The target is a polymerase nucleotidyl transferase domain-containing protein from Synechococcales.

Target sequence: MPVRSLTQSVLRWPQPEPVLQEVRAWADEQRRLRPSLRRVGLFGSYGRGTASVGSDLDLLLIDEAADGPQHQRLCSWPLERLPLSCDALVLTPAELEQLFGGSSRMAQELKTDLLWLN

Starting nanobody (VHH), numbered sequentially along the chain: EVQLVESGGGVVQPGGSLRLSCAASGFSVSDYVMSWVRQAPGKGPEWVSSIFPEDDETYYADSVKGRFTISRDNSKNTLYLQMNSLRPEDTALYYCAREPSADNTGERKSSQGTLVTVSS

In silico complex, binder last:
């Protein structure tokens, strides 16, 4: 829709397609800068295609170098540069295999919602 | 129209081998995450293996690791699953899937499935 945009505010929420393009650009840049980042995916409402006003981004980062608890993993990624508030889950490739092969609630959510960016 | 057509299922004894094929049309298998999924009678779907675009990195469920190999032939636009050392618990309907991506409106596309029966 060719509309002159107001500033990003509670009065207008970004359209999903431009958001996905910005997230993909972010992911491509991060993979170039940090080759240990193998895969980036979206889950939650953006992964399902049901994003609406108030929806956050939920990213899955597959990082060969990931170590330690999630809060430590998250601190090194520039999530604030994304167009919306973002939660992220950072897993190693081995952790991804264990998650996909299991039956946890997170595994079921990802199997339902996950949208790969690469 | 996107289509996935699988073949290669059948009845085999424990310890035997089968190779499943999944021929794709309407898209290139090299551009998407492609997966094999199985569903045993009375159970929900179980992820088996995936292969990723660009570098062909592969992932396997613990239950099949070391016995199954996912691969693809881009010139034939076909995905494969080589299944070795088959066990009775591998009995299931096996189908291939193109996983959702931002390029395809987020829809998973699956084949109808081919039955593999492992029995003594």
């Amino acid at each position: 829709m060719p509309v002159r945009s107001l500033t990003q505010s509670v009065l207008r929420w970004p359209q999903p397609e431009p958001v996905l393009q910005e997230v993909r650009a972010w992911a491509d840049e991060q993979r170039r800068l940090r080759p240990s980042l193998r895969r980036v995916g979206l889950f939650g409402s953006y992964g399902r295609g049901t994003a609406s006003v108030g929806s956050d981004l939920d990213l899955l980062l597959i990082d060969e170098a990931a170590d330690g608890p999630q809060h430590q993993r998250l601190c090194s990624w520039p999530l604030e540069r994304l167009p919306l508030s973002c939660d992220a889950l950072v897993l190693t490739p081995a952790e991804l295999e264990q998650l996909f092969g299991g039956s946890s609630r997170m595994a079921q959510e990802l199997k339902t919602d996950l949208l790969w960016l690469n | 129209e996107v289509q996935l057509v699988e073949s290669g299922g059948g009845v085999v004894q424990p310890g035997g081998s089968l190779r499943l094929s999944c021929a794709a049309s309407g898209f290139s298998v090299s551009d998407y995450v492609m997966s094999w999924v199985r569903q045993a009678p009375g159970k929900g779907p179980e992820w088996v293996s995936s292969i990723f675009p660009e570098d062909d990195e592969t992932y396997y469920a613990d239950s099949v690791k070391g016995r199954f190999t996912i691969s693809r032939d881009n010139s034939k636009n076909t995905l494969y699953l080589q299944m070795n050392s088959l066990r009775p618990e591998d009995t299931a309907l096996y189908y291939c899937a193109r996983e959702p991506s931002a390029d395809n409106t987020g829809e998973r596309k699956s084949s109808q499935g081919t039955l593999v029966t492992v029995s003594s």

Every structure and every effect on binding described here comes from computation, not from experiment.

The first mutant, E57Q/G106M, alters the nanobody's CDR2 and CDR3 loops. In the starting design, E57 forms salt bridges with target R38 and R39 while lying near the like-charged target E64, and G106 grazes target L115. Computed binding goes down, so the start remains the working design. No reliable pose emerges. Lost charge pairing or added bulk at 106 could be responsible, and this mutant cannot separate them.

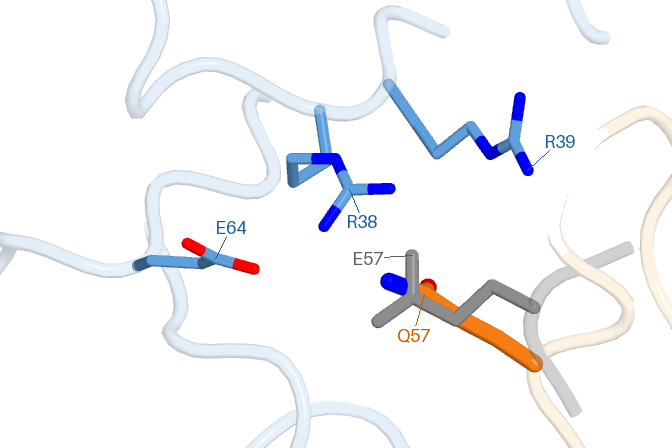
E57Q beside target R38, R39 and E64, with the old side chain in gray, the new one in orange and target residues in blue. Throughout, dashed lines are the polar contacts of just the one model drawn; the discussion ignores those that don't recur across predictions.

Y59R replaces a tyrosine just past CDR2 that rests against P93, L96 and E97 on a target helix. The predicted effect is strongly negative, and the nanobody cannot be placed with confidence. Arginine could in principle pair with target E97, but it is probably a poor substitute for a flat ring over the nonpolar proline and leucine.

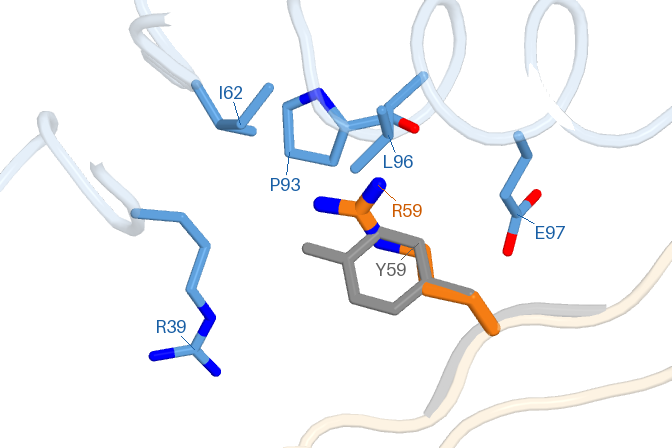
Y59R laid onto the earlier design's pose, with target R39, I62, P93, L96 and E97.

F52V changes a CDR2 phenylalanine that lies against target R39 and W116. This mutant underperforms badly in silico and has no dependable pose. Valine is still hydrophobic, but it likely lacks the reach and the aromatic face that suit neighboring arginine and tryptophan side chains.

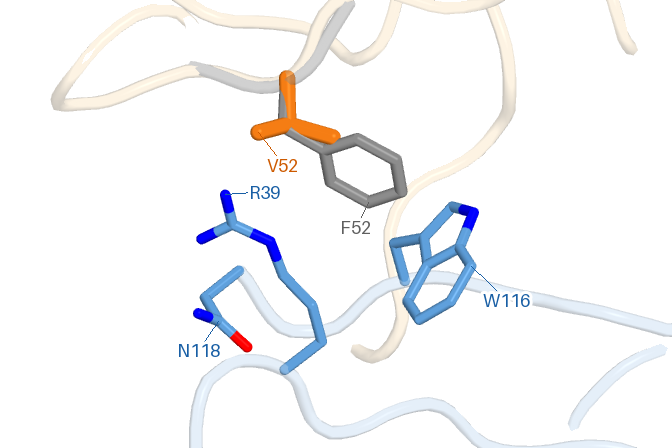
F52V superimposed on the earlier design's pose, near target R39, W116 and N118.

D103R reverses the charge of a CDR3 residue that forms a salt bridge with target R24. Computed binding is essentially unchanged, and the working design keeps D103. The new arginine sits near target R24, turning an attractive pair into a like-charged one. The original bridge may contribute little, perhaps because water screens the charges.

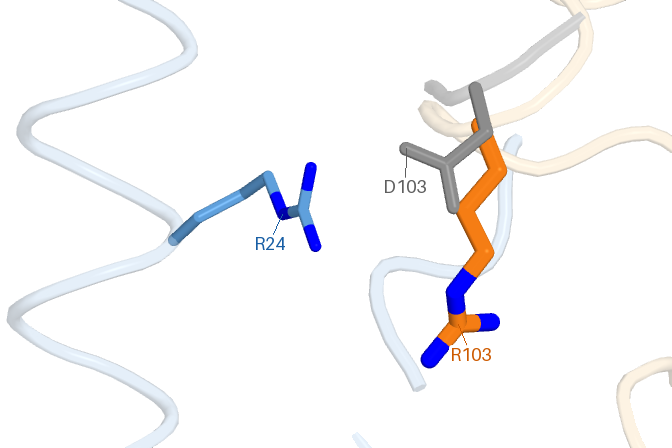
D103R next to target R24.

D55W/P100L changes a CDR2 aspartate paired with target R38 and R39, along with a CDR3 proline whose backbone hydrogen bonds to that of target W116. The combination is computed to be unfavorable and is set aside. Its pose is too uncertain to reveal new contacts. Removing an acid from beside the arginines is a plausible cost, though neither substitution can be singled out.

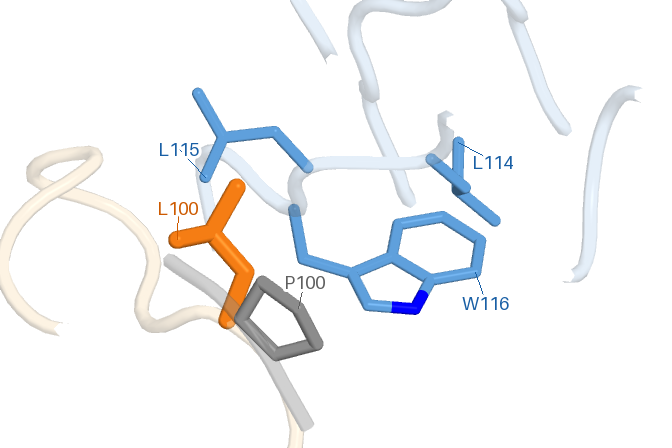
P100L laid onto the earlier design's pose, alongside target L114, L115 and W116.

P100R replaces the same proline, which meets the target through its backbone bond to W116. Computed binding goes up sharply, and this mutant becomes the working design. R100 keeps that bond, lies against target L115, and hydrogen bonds to the backbone of target G47, D113 and L114. The gain probably arises because arginine is long enough to offer its hydrogen bond donors to backbone carbonyls, which a proline side chain cannot do.

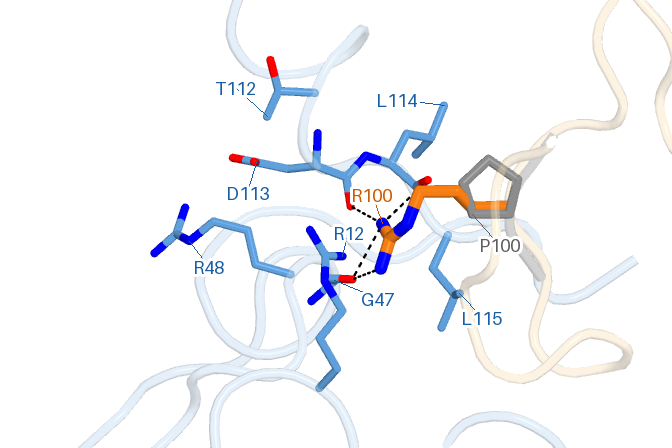
P100R among target R12, G47, R48, T112, D113, L114 and L115.

A102I, made with R100 in place, enlarges a CDR3 alanine that touches target R24 and shares a backbone hydrogen bond with target W116. The predicted effect is positive, and I102 is carried forward. Isoleucine preserves those contacts and also reaches target L20 and L117. It appears to cover a hydrophobic patch, between a helix and the target's C-terminal segment, for which alanine is too short.

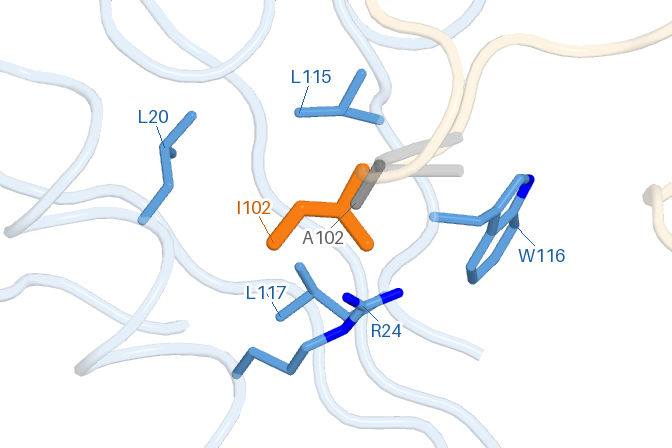
A102I with target L20, R24, L115, W116 and L117.

S28T/T105G combines a change at a CDR1 serine that has no persistent target contact with one at a CDR3 threonine resting on target L115. The mutant outperforms the working design in silico, and both substitutions are kept. Neither new residue holds a contact with the target. Elsewhere, nanobody E54 gains a salt bridge to target R31, while nanobody E57 stops packing against target R39. Glycine may let CDR3 settle differently, but the contacts do not clearly explain the gain or assign it to either substitution.

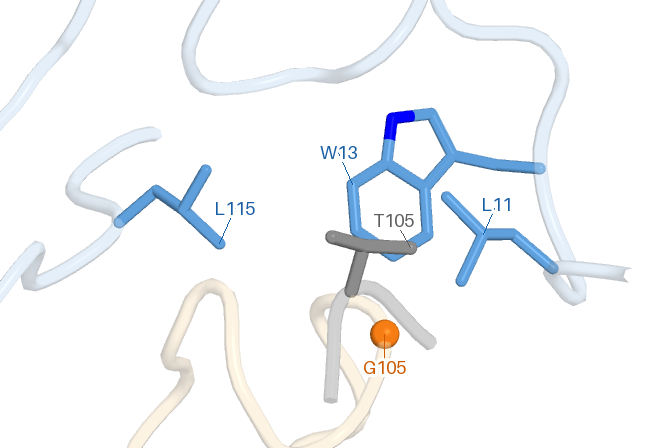
T105G near target L11, W13 and L115.

E54D/I102E shortens the CDR2 acid that pairs with target R31 and puts a charge in place of the isoleucine touching target L20, R24 and L117. Computed binding drops steeply. D54 has no stable partner. E102 keeps the backbone bond to target W116 and the contact with L117, and it forms a salt bridge with R24 but loses L20. Nanobody S101 also comes to rest on target W116. Either the lost bridge at 54 or a carboxylate on the hydrophobic patch could account for the drop.

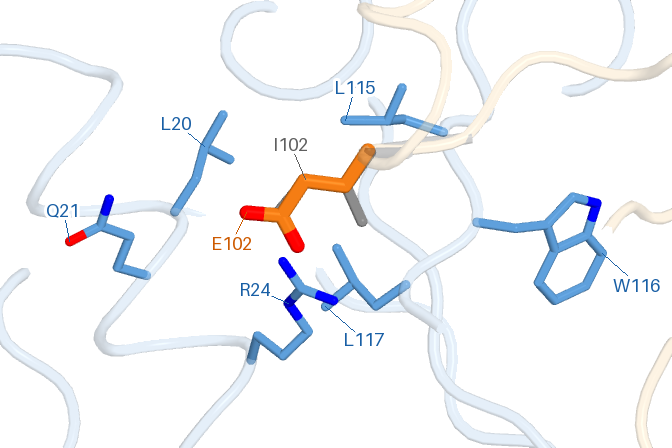
I102E with target L20, Q21, R24, L115, W116 and L117.

G106I adds a branched side chain at the CDR3 glycine that only brushes target L115. The substitution is computed to be highly unfavorable, and no trustworthy pose results. There may be little room here, or the loop may need backbone angles that glycine adopts more easily than other residues.

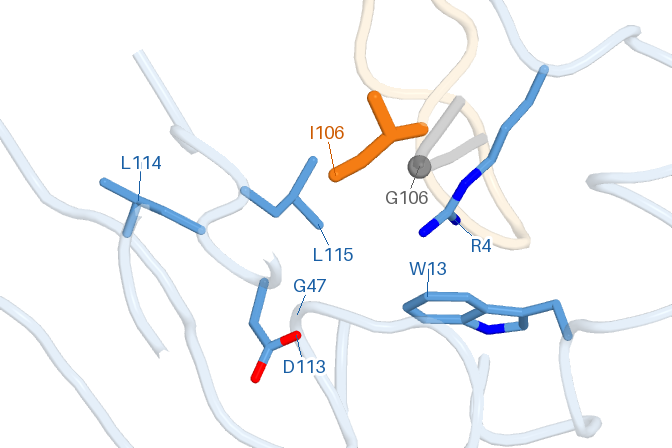
G106I with target R4, W13, G47, D113, L114 and L115.

G105W/E107Y places aromatic rings at two CDR3 positions that have no lasting contact with the target. It underperforms in silico by a wide margin. W105 reaches target E17, Y107 finds no regular partner, and nanobody S101 gains contact with target W116. These added contacts do not explain the loss, which might reflect a change in loop shape or the removal of the charge at 107.

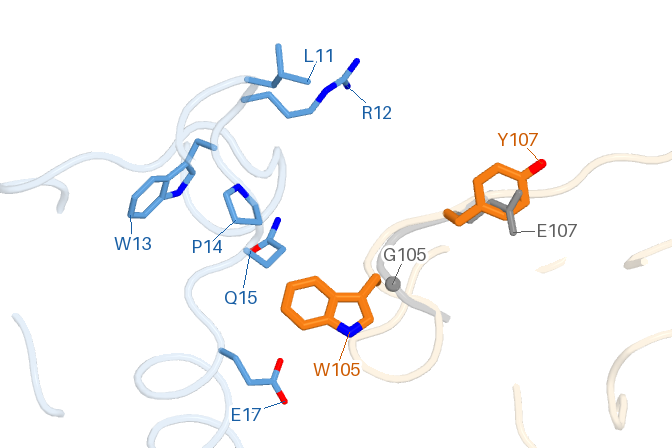
G105W/E107Y beside target L11, R12, W13, P14, Q15 and E17.

E54D alone shortens the glutamate bridged to target R31 by one methylene group. The predicted effect is neutral, and E54 stays. Aspartate again fails to hold a target contact, so this salt bridge looks dispensable. That points to I102E as the likely source of the large loss in E54D/I102E, and suggests that pairing with target R24 cannot replace hydrophobic packing at 102.

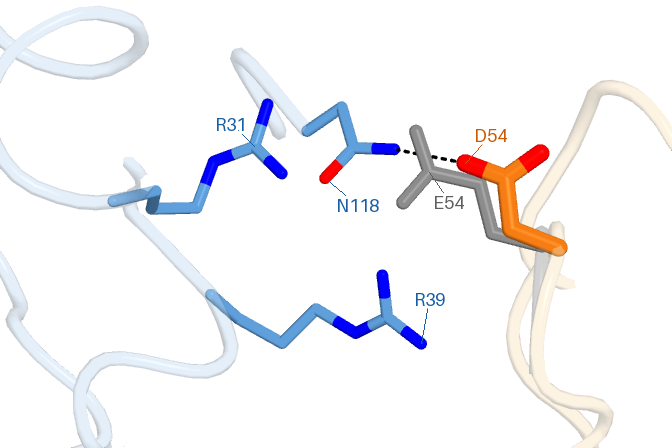
E54D near target R31, R39 and N118.

R100L exchanges the arginine that hydrogen bonds to the backbone of target G47, D113 and L114 and leans on L115. Computed binding goes down, so R100 is retained. Leucine fits against target D113, L114 and L115 and preserves the backbone bond to W116, but its side chain cannot donate hydrogen bonds. Arginine's advantage therefore seems to lie in its polar tip, beyond simply filling space.

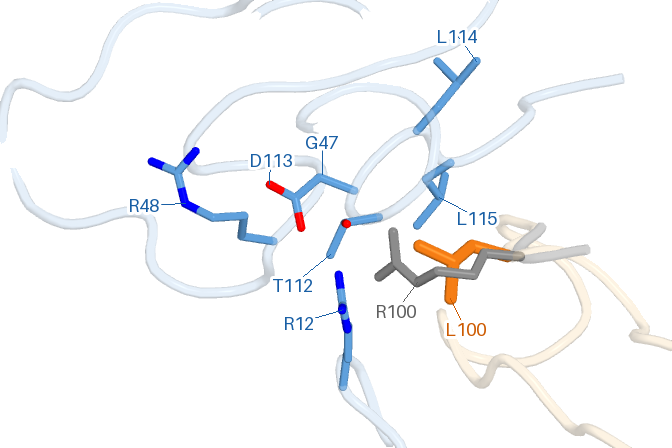
R100L among target R12, G47, R48, T112, D113, L114 and L115.

D55W/E57K replaces both CDR2 acids that pair with target R38 and R39, including the one close to target E64. The predicted effect is large and negative. W55 lies against target R38, K57 against target P93, and nanobody P53 gains packing with target R39, but the salt bridges from 55 and 57 are gone. The target's arginines probably favor an acidic partner, and lysine may add repulsion, although each substitution's share is unknown.

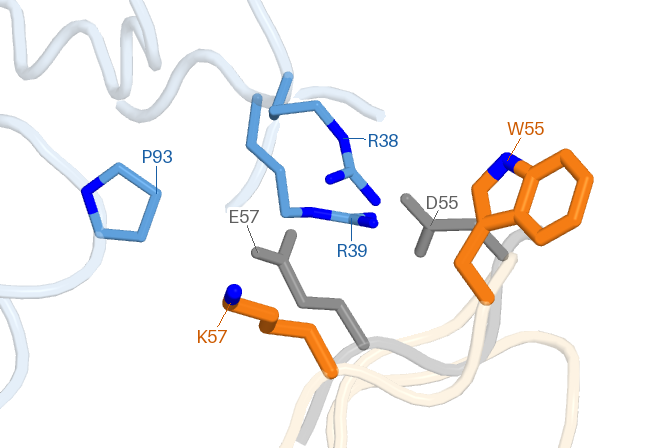
D55W/E57K with target R38, R39 and P93.

T58R alters a threonine at the end of CDR2 that makes only glancing contact with target E97. The mutant performs on a par with the working design in silico and is not adopted. Arginine likewise just skims that glutamate and forms no salt bridge. An opposite charge nearby seems to offer little unless the side chains actually meet.

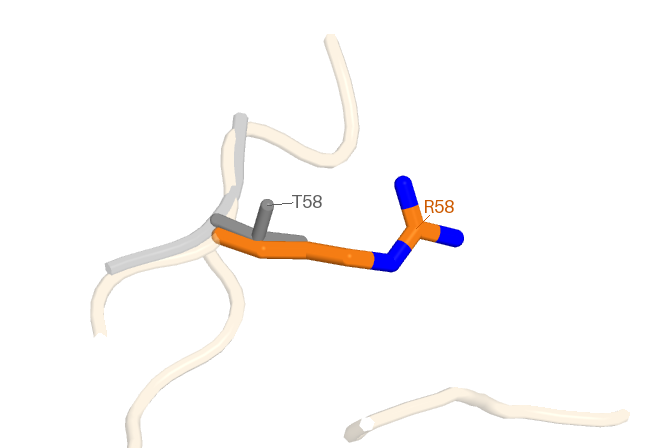
T58R, with no target residue close enough to be drawn.

F52Q puts a polar amide in place of the ring that sits against target R39 and W116. Computed binding falls a long way, and the pose is uncertain. Since both a small hydrophobic residue and a flexible polar one fare poorly here, the broad aromatic surface is probably what matters.

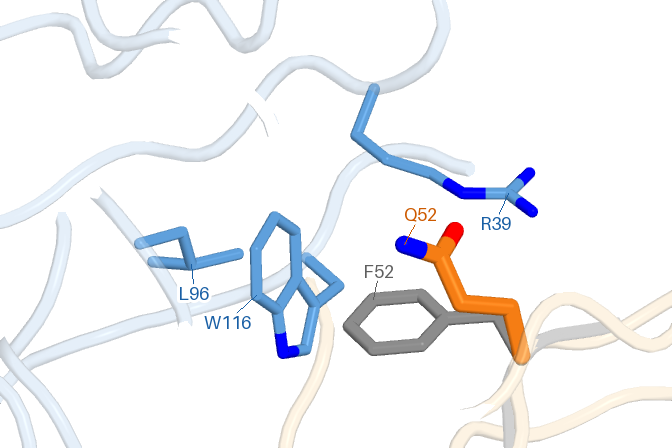
F52Q laid onto the earlier design's pose, with target R39, L96 and W116.

V33E introduces an acid at a CDR1 valine in contact with target W116. It is computed to be unfavorable. The glutamate hydrogen bonds to that tryptophan, and nanobody F52 picks up a contact with target F100. The new bond likely does not repay the cost of losing nonpolar packing and drawing a carboxylate out of water.

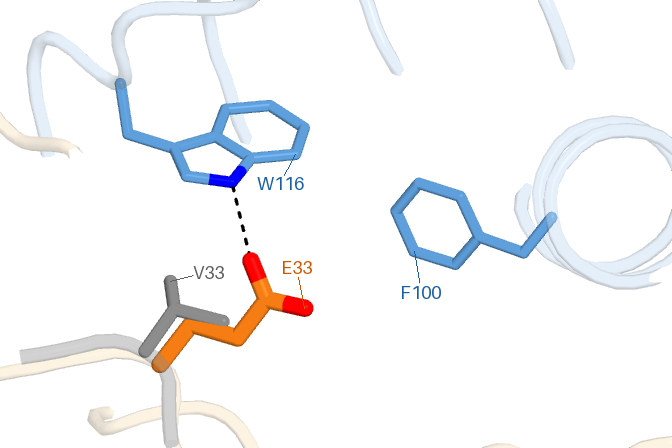
V33E beside target F100 and W116.

G106V gives a small branched side chain to the glycine lightly touching target L115. This mutant underperforms severely in silico. Valine makes no sustained target contact, so the interface offers no direct explanation. Together with G106I, and consistent with E57Q/G106M, the result suggests that the shape of CDR3 depends on having no side chain here.

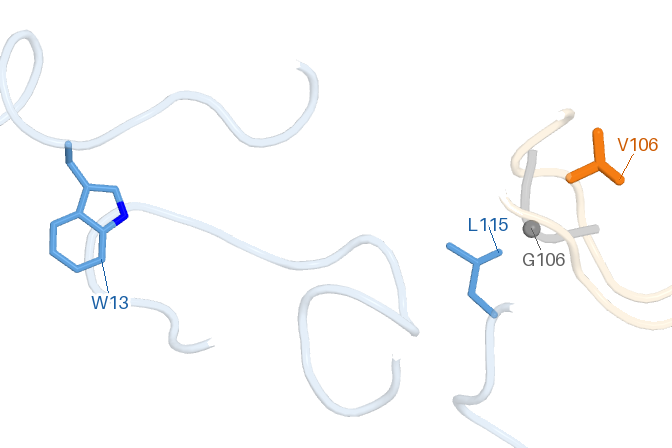
G106V near target W13 and L115.

P53L replaces a CDR2 proline whose backbone hydrogen bonds to target R39. The predicted effect is negative, and P53 stays. Leucine keeps the bond and adds contact with target N118, so lost contacts are not the explanation. Proline's rigidity may help hold the neighboring ring and acids of CDR2 in position.

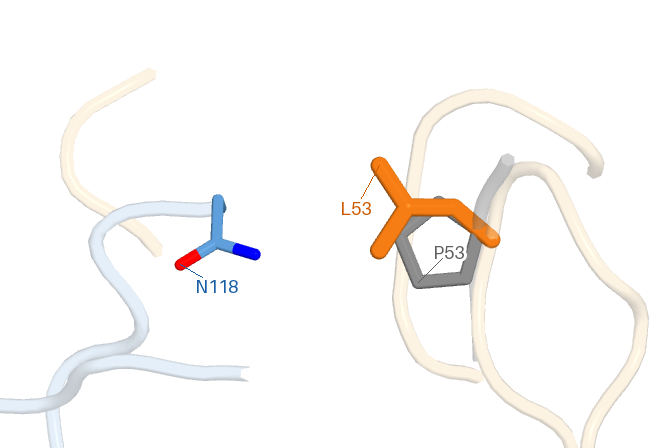
P53L next to target N118.

The best design in the series is S28T/P100R/A102I/T105G, which has a confidently modelled interface and far better computed binding than the start.

Final sequence: EVQLVESGGGVVQPGGSLRLSCAASGFTVSDYVMSWVRQAPGKGPEWVSSIFPEDDETYYADSVKGRFTISRDNSKNTLYLQMNSLRPEDTALYYCARERSIDNGGERKSSQGTLVTVSS

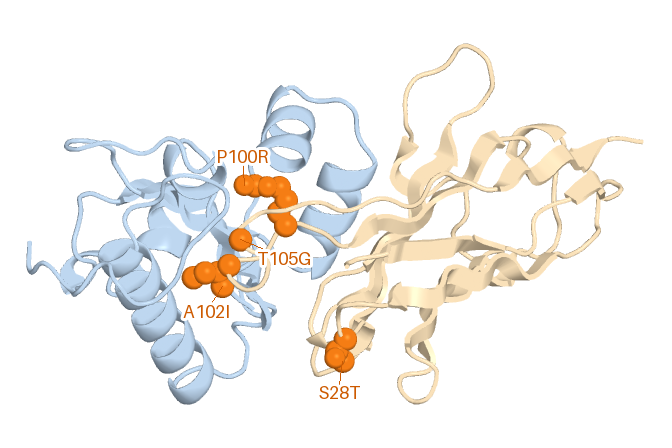
The whole final complex, with the target in pale blue, the nanobody in pale orange and the side chains that differ from the start as orange spheres.

The predictions favor a binder that grips the target's C-terminal segment around W116. Nanobody positions 100 and 102 both bond to that residue's backbone. Position 100 does best with arginine, which also reaches the backbone of target G47, D113 and L114, while 102 does best with a hydrophobic side chain long enough to meet target L20 and L117. Against target W116 itself, a nonpolar V33 and an aromatic F52 are preferred.

The target helix carrying P93, L96 and E97 favors the ring of nanobody Y59, and target R38 and R39 appear to favor acids at 55 and 57, though these are changed only in double mutants. Nanobody W47, Y60, D62 and K65 also contact that helix, but their importance is untested. Proline at 53 and glycine at 106 are favored, probably for loop shape, while the evidence for T28 and G105 comes only from paired substitutions.

The predictions argue against placing acids at 33 or 102, removing the rings at 52 or 59, stripping the negative charge from 55 and 57, or adding a side chain at 106. They are largely indifferent to the salt bridges with target R24 and R31, and they do not reliably reward a substitution merely for adding a contact.